Engineer: What surface does this minibinder cover? Its target is a limonene-1,2-epoxide hydrolase family protein from Acinetobacter.

Target: MKTTLNSDVNNIEAQSEEIIERFLNALVEQDHVTISELLHPDILYTNVSLPTFKGGKKVASLIKLGLSRTRQLKIKNHQVVAKGNVILTERTDILNIGPFHVGFWVCGTFKVENGKIILWRDYFDWLNVSKGLIRGFFGIGITSLRPKI

Starting binder, 67 residues: DEELIEALIRIAKTLAKIFKEMIEELEEDDGDDEDNEDIYEFLIEMYRYAESAYKAVKKILKKVKKQ

Here is the predicted structure of the unmutated complex.
Amino acid sequence: MKTTLNSDVNNIEAQSEEIIERFLNALVEQDHVTISELLHPDILYTNVSLPTFKGGKKVASLIKLGLSRTRQLKIKNHQVVAKGNVILTERTDILNIGPFHVGFWVCGTFKVENGKIILWRDYFDWLNVSKGLIRGFFGIGITSLRPKI
Amino acid sequence: DEELIEALIRIAKTLAKIFKEMIEELEEDDGDDEDNEDIYEFLIEMYRYAESAYKAVKKILKKVKKQ
């Protein structure tokens, strides 16, 4: 009886984590079919300090537009923590876009509803992004922004 | 420091080019789709910020070279 209730909570967390892993992998692979399938119609997408965009089709279009300029995206999860249907990630993302090779730290909050992502909010430090742009462009002399163990 | 300023100029110019190309791609894909108007406005604003940064850093470079 009570073990079944705990199994239900753990199942929701495991399913939500799997959806986020599939989504991040779909970004890396530029799998726009999977990206579109995993976005809730009412998703809120925010890169903090920039405007929030709402809607699964709109966010899929924005992602496709951004990835169309990206030669390669790499994502390394350092921590993934789930509480119910909410997933927190600590990541290093590496973007190879145009002449830039940009690595930066990202903390992201995701919320999953009905097997789809309804909230995606990434936090990052724009100074770290700026340092990554300089390092990535020239590949010279700037301490890596990747987290250290 | 002139090397850093010149790098910032090239970065700003390249970012402006990328945003301009994203705007052009958006116009090609859905010229009649009004659902993407806020994405379009966002990209134009980003393009204008990159252009403003380019101009500002270019002024700084001219001042530094006159010393």
């Amino acid at each position: 009886m009570k073990t079944t209730l705990n199994s239900d909570v753990n199942n929701i967390e495991a399913q939500s984590e799997e959806i986020i892993e599939r989504f991040l992998n779909a970004l890396v692979e530029q799998d726009h079919v999977t990206i579109s399938e995993l976005l809730h119609p009412d998703i809120l997408y925010t890169n903090v300090s920039l405007p929030t965009f709402k809607g699964g089709k709109k966010v899929a279009s924005l992602i496709k537009l951004g990835l169309s300029r990206t030669r390669q995206l790499k994502i390394k999860n350092h921590q993934v923590v789930a509480k119910g249907n909410v997933i927190l990630t600590e990541r290093t993302d590496i973007l190879n876009i145009g002449p830039f090779h940009v690595g930066f730290w990202v903390c992201g909050t995701f919320k999953v509803e009905n097997g789809k992502i309804i909230l995606w909010r990434d936090y990052f430090d724009w100074l770290n992004v700026s340092k990554g742009l300089i390092r990535g462009f020239f590949g010279i002399g700037i301490t890596s922004l990747r987290p250290k163990i | 420091d002139e090397e850093l300023i010149e790098a910032l100029i090239r970065i700003a110019k390249t970012l402006a080019k990328i945003f301009k190309e994203m705007i052009e791609e958006l116009e090609e894909d859905d010229g009649d789709d009004e659902d993407n108007e806020d994405i379009y406005e966002f990209l134009i604003e980003m393009y204008r910020y990159a252009e403003s940064a380019y101009k500002a850093v270019k002024k700084i470079l001219k001042k530094v070279k006159k010393q």

Analyst: A largely hydrophobic one. The binder's first helix runs from target I134, F137 and F138 past F100 to L65 and R69, while its second covers target P51, F53, K58 and L62. Every structure and every effect of a substitution here is inferred by computation, not measured.

Engineer: The first round makes E3->L, E6->M, I18->V and E41->K. Only I18 has steady partners, target R69 and F100. Would binding be worse or better?

Analyst: Better, by prediction, and this becomes the incumbent. L3 reaches target F138, M6 grazes F137, V18 keeps only R69, and K41 makes no steady contact. Replacing charges near aromatic rings with hydrophobic groups may help, though no substitution is isolated.

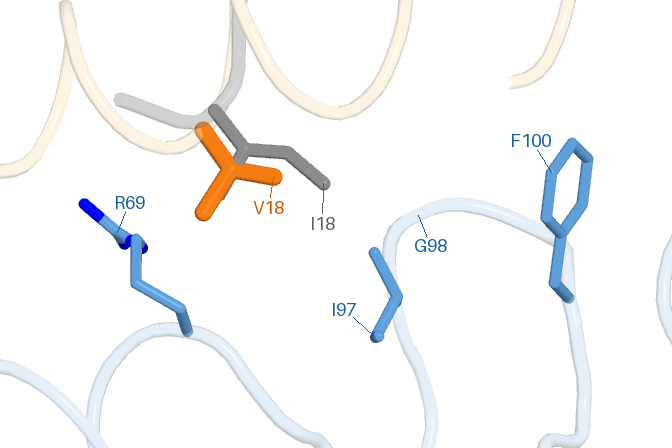
I18->V near target R69, I97 and F100, with the old side chain gray, the new orange and the target blue. Dashes in these pictures mark polar contacts in a single prediction; the text counts only contacts that most of the models share.

Engineer: Next come I11->V, L26->M, D38->N and F42->Y. On the target, I11 touches F100, L133 and I134, L26 meets L65, D38 pairs with K58, and F42 covers L50, P51 and F53. How does binding shift?

Analyst: Sharply downward in the prediction, with no reliable placement of the binder. Losing hydrophobic bulk and a salt bridge together may be responsible.

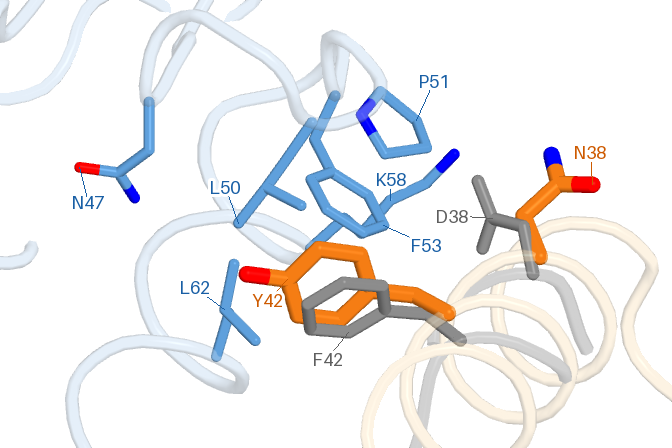
F42->Y and D38->N near target P51, F53 and K58.

Engineer: How does R10->W, I11->L, F42->Y and L43->F fare? R10 lies against target F100 and F137, L43 grazes target L65, and I11 and F42 sit as before.

Analyst: It is predicted to fare worse. L11 and Y42 keep their partners, W10 adds target I140, and F43 meets target L62 and L65. But contacts with target I97 and R69 fall away elsewhere, so the added bulk may disturb the fit.

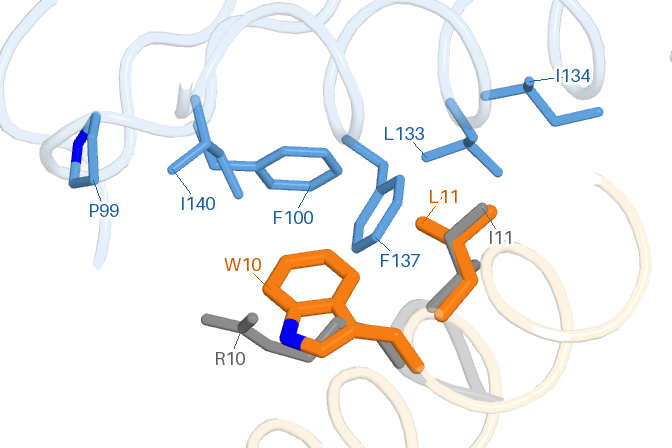
I11->L and R10->W near target F100, I134 and F137.

Engineer: Should I order L3->I, M22->K, E25->L and L43->M? L3 touches target F138. The others meet target L65, with M22 also against R69 and E25 bonding to S68 and R69.

Analyst: Expected binding drops steeply, and the model cannot settle on a pose. Lysine may be ill suited beside the target's leucine and positive arginine.

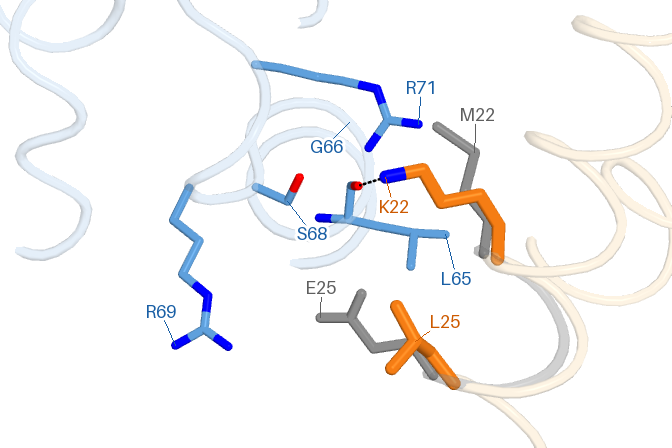
M22->K and E25->L near target L65, S68 and R69.

Engineer: Would R10->G with T14->I hurt or help? R10 still touches target F100 and F137, and T14 touches target I97.

Analyst: It helps greatly in the model and becomes the incumbent. G10 only brushes target F137, while I14 nestles against F100 and F137. Binder V18 moves to target I97, and binder E21 pairs with target R71. Isoleucine probably suits those rings, with glycine perhaps making room, but their contributions cannot be separated.

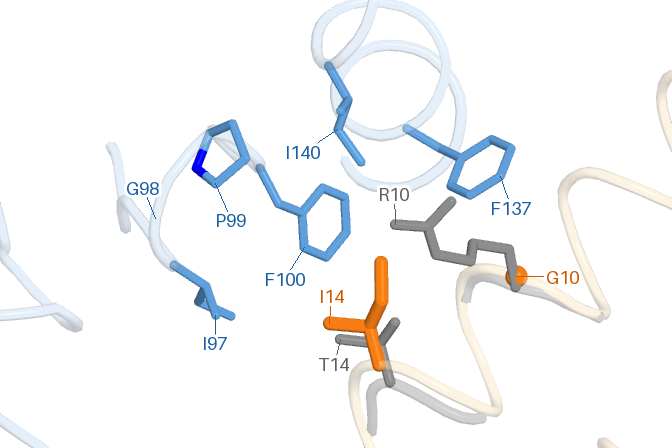
T14->I and R10->G near target I97, F100 and F137.

Engineer: Does binding move with E25->Q and Y49->F? E25 now touches target L65 and forms a salt bridge with R71, while Y49 has no steady partner.

Analyst: Predicted binding hardly moves, so the incumbent stays. Q25 keeps L65 but loses the bridge, and F49 remains uninvolved. That charge seems dispensable.

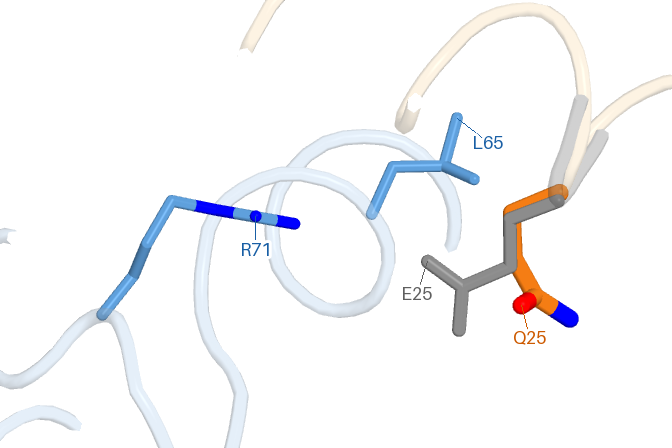
E25->Q near target L65 and R71.

Engineer: How about L3->W, A7->Y, V18->I and M22->Y? On the target, L3 now skims F138, A7 meets F137 and F138, V18 meets I97, and M22 covers L65 and G66.

Analyst: It fares far worse in the prediction. Y7 keeps its partners, and Y22 adds target R69 and a hydrogen bond to G66's backbone. Yet W3 and I18 lose contact, and binder E21 loses its bridge. Larger side chains may be prying the helix away.

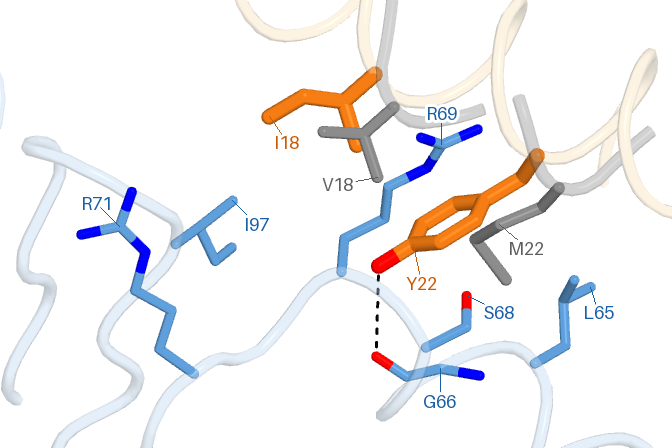
M22->Y and V18->I near target L65, G66 and I97.

Engineer: Is L4->N with D38->S worth ordering? L4 rests on target I134, and D38 pairs with target K58.

Analyst: Computed binding drops heavily. N4 leaves I134, S38 offers K58 a hydrogen bond without the charge, and binder E21 switches from target R71 to R69. Either the lost hydrophobic contact or the lost salt bridge could explain it.

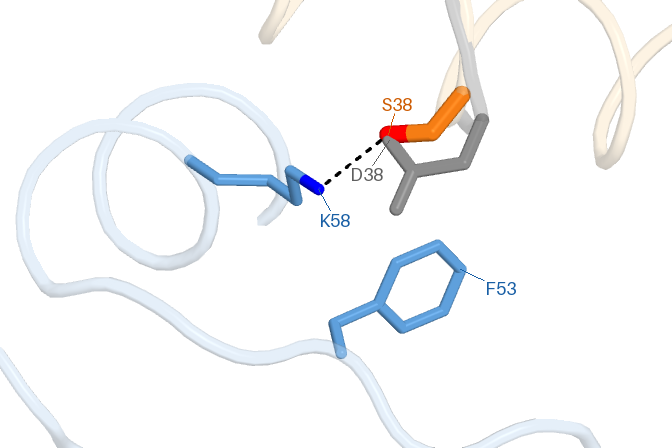
D38->S near target F53 and K58.

Engineer: Would E25->Q with K65->R be worse or better? E25 meets target L65 and R71, and the binder's K65 has no steady partner.

Analyst: Neither, by prediction, and it is not kept. Q25 again holds target L65 without the bridge, and binder R65 makes no steady contact.

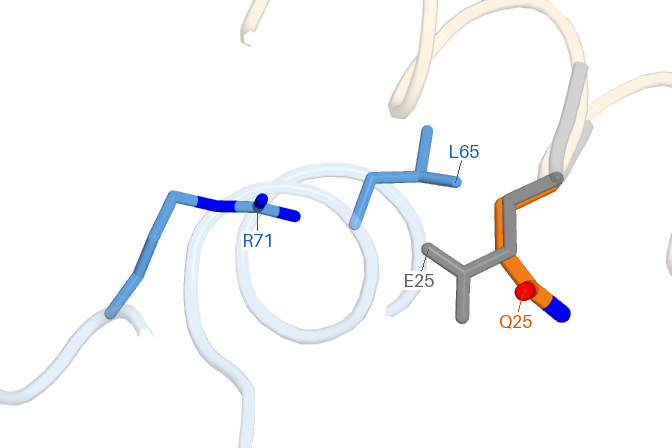
E25->Q beside target L65 and R71.

Engineer: What shift comes with I11->V, I14->M, E25->M and L26->W? On the target, I11 touches L133, I134 and F137, I14 touches F100 and F137, E25 pairs with R71, and both E25 and L26 meet L65.

Analyst: A large predicted fall, with no trustworthy pose. Changing both isoleucines may spoil the hydrophobic fit, though tryptophan could also crowd L65.

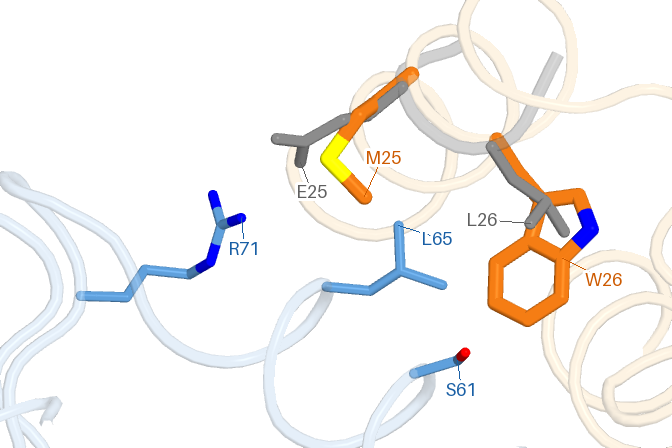
E25->M and L26->W, overlaid on the incumbent's pose, near target S61, L65 and R71.

Engineer: How does E21->Q, D35->Q, I39->M and F42->V compare? On the target, E21 pairs with R71, D35 skims K57 and K58, I39 touches K58, S61 and L62, and F42 covers P51 and F53.

Analyst: It is modelled as much worse. Q35 gains a hydrogen bond to K57's backbone, but Q21 only grazes R71, M39 loses K58 and V42 loses P51. The new bond apparently cannot offset those losses.

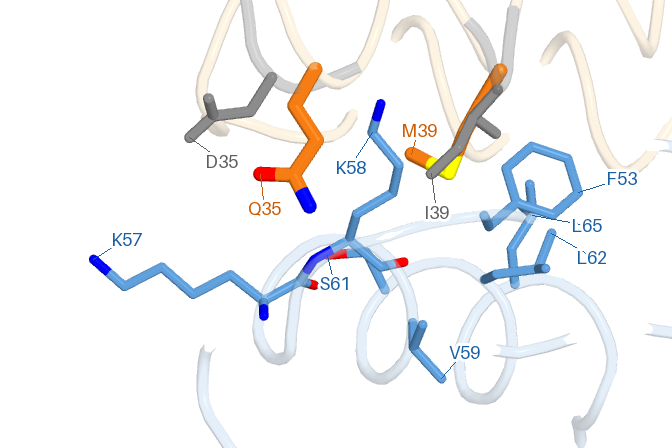
I39->M and D35->Q near target K57, K58 and L62.

Engineer: Should I order A7->M, I11->Q, D35->Q and F42->V? A7 and I11 face the target patch around F137, D35 skims target K57 and K58, and F42 covers target P51 and F53.

Analyst: Predicted binding plunges, leaving the binder's position uncertain. Polar glutamine among the hydrophobic neighbours of position 11 is one plausible cause.

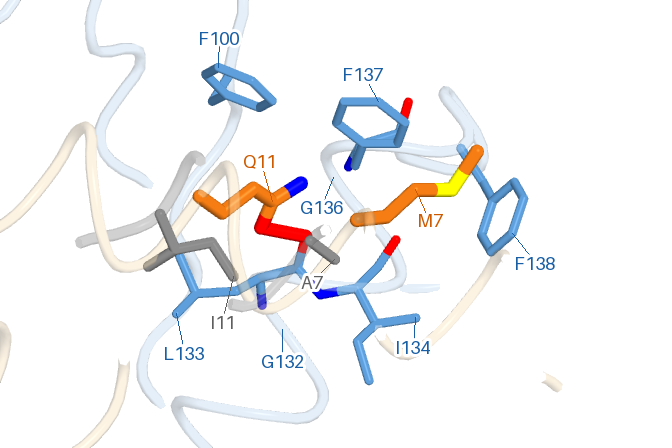
I11->Q and A7->M near target L133, I134 and F137.

Engineer: Would L3->I, A7->L, N36->L and F42->Y hurt or help? On the target, L3 and A7 are by F138, N36 brushes S61, and F42 covers P51 and F53.

Analyst: It hurts badly in the model, which finds no convincing arrangement. There are thus no contacts to explain why.

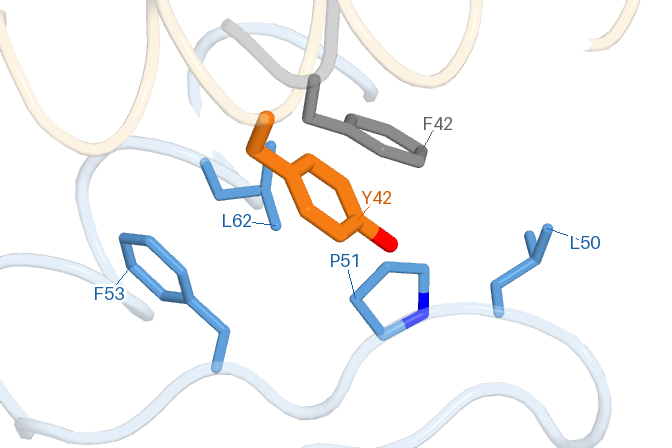
F42->Y near target L50, P51 and F53.

Engineer: How does binding shift with D35->Y, D38->G, I39->L and F42->V? The first three adjoin target K58, and F42 lies over target P51 and F53.

Analyst: Far downward, by prediction, without a dependable pose. The second helix gives up its bridging charge and its aromatic ring, which probably loosens its hold.

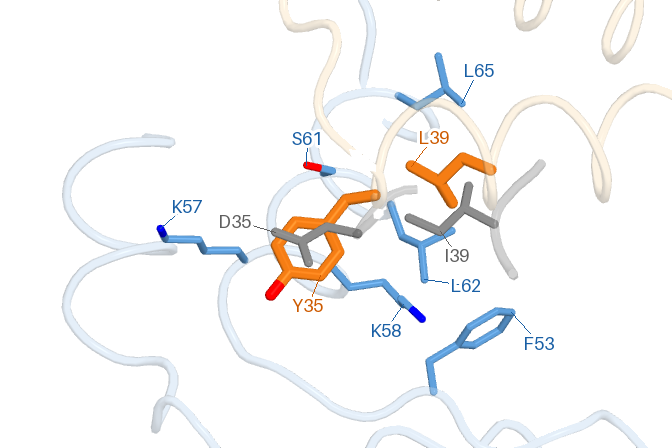
I39->L and D35->Y near target K57, K58 and L62.

Engineer: How does I5->L with D30->G fare? Neither position steadily touches the target.

Analyst: About equally in the prediction, so the incumbent stands. The new residues stay off the interface too, which likely explains it.

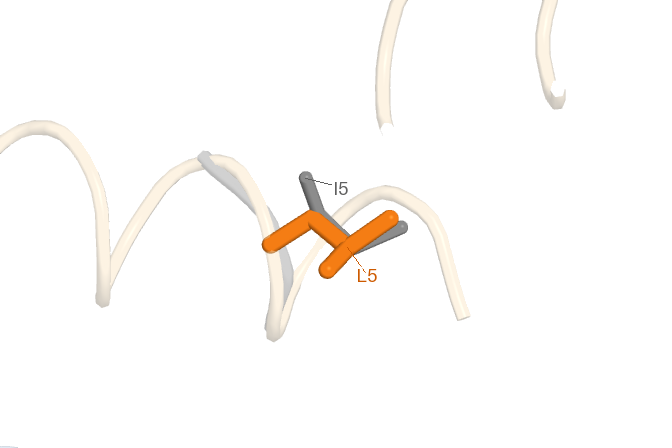
I5->L, with no target residue close enough to draw.

Engineer: Is L3->N, M6->H, A7->L and E21->Q one to order? On the target, L3 skims F138, M6 skims F137, A7 meets both, and E21 pairs with R71.

Analyst: Expected binding drops. N3 and H6 lose contact, and Q21 loses the bridge. L7 gains target I134 as binder L4 loses it, suggesting that extra bulk displaces a neighbour.

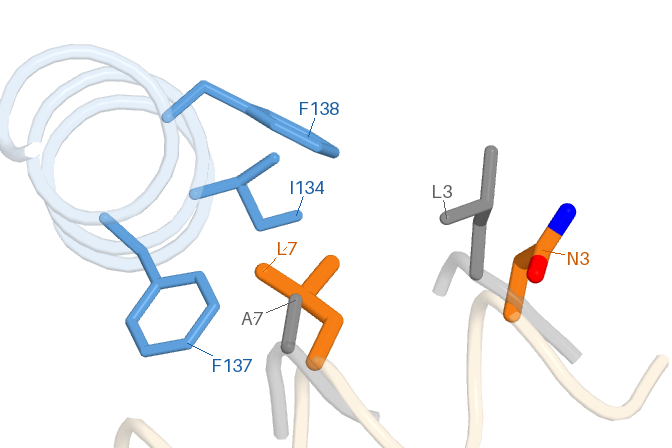
A7->L and L3->N near target I134, F137 and F138.

Engineer: Would A7->R, V18->A, D35->N and N36->Y be worse or better? On the target, A7 meets F137 and F138, V18 meets I97, D35 skims K57 and K58, and N36 brushes S61.

Analyst: Far worse in the model, and the binder shifts position. N35 and Y36 form hydrogen bonds to target K58 and S61, but R7 keeps only F137, A18 moves to target R69, and binder L4 and I11 leave target I134. A long, charged arginine may not suit that hydrophobic patch.

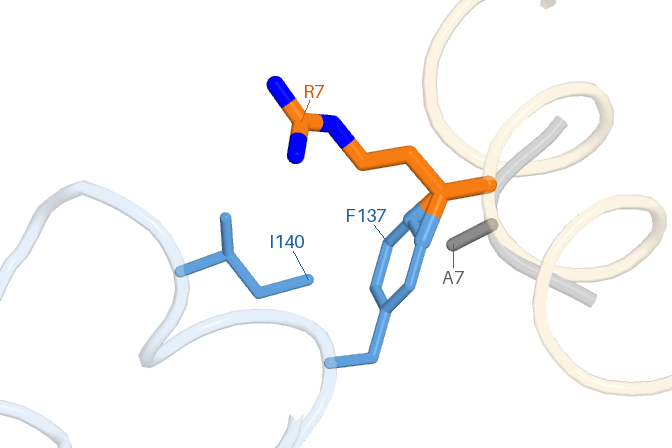
A7->R near target F137 and I140, with the old binder overlaid on the new pose.

Engineer: Which design comes out best?

Analyst: The round five incumbent, carrying E3->L, E6->M, R10->G, T14->I, I18->V and E41->K. It is predicted to bind far better than the start, with a confidently modelled interface.

Its sequence: DELLIMALIGIAKILAKVFKEMIEELEEDDGDDEDNEDIYKFLIEMYRYAESAYKAVKKILKKVKKQ

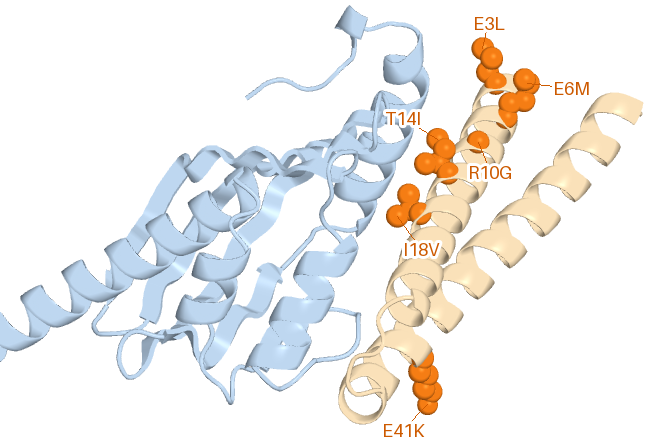
The final complex, with the target pale blue, the binder pale orange and the changed side chains as orange spheres.

Engineer: So what does this target want from a binder?

Analyst: The predictions favor closely fitted hydrophobic side chains. Binder L4, a small A7, I11 and I14 cover the target patch of F100, L133, I134, F137 and F138, with glycine at 10 alongside. Binder V18 meets target I97, M22 and L26 meet target L65, I39 meets target L62, and F42 covers target P51 and F53. Acidic E21 and D38 pair with target R71 and K58, whereas binder position 25 tolerates glutamine.

The predictions disfavor bulk at 7, polar replacements at the main hydrophobic contacts, and losing the charge at 21 or 38. Every variant altering 11 or 42 also falls behind. Since substitutions always come in groups, these preferences are inferences.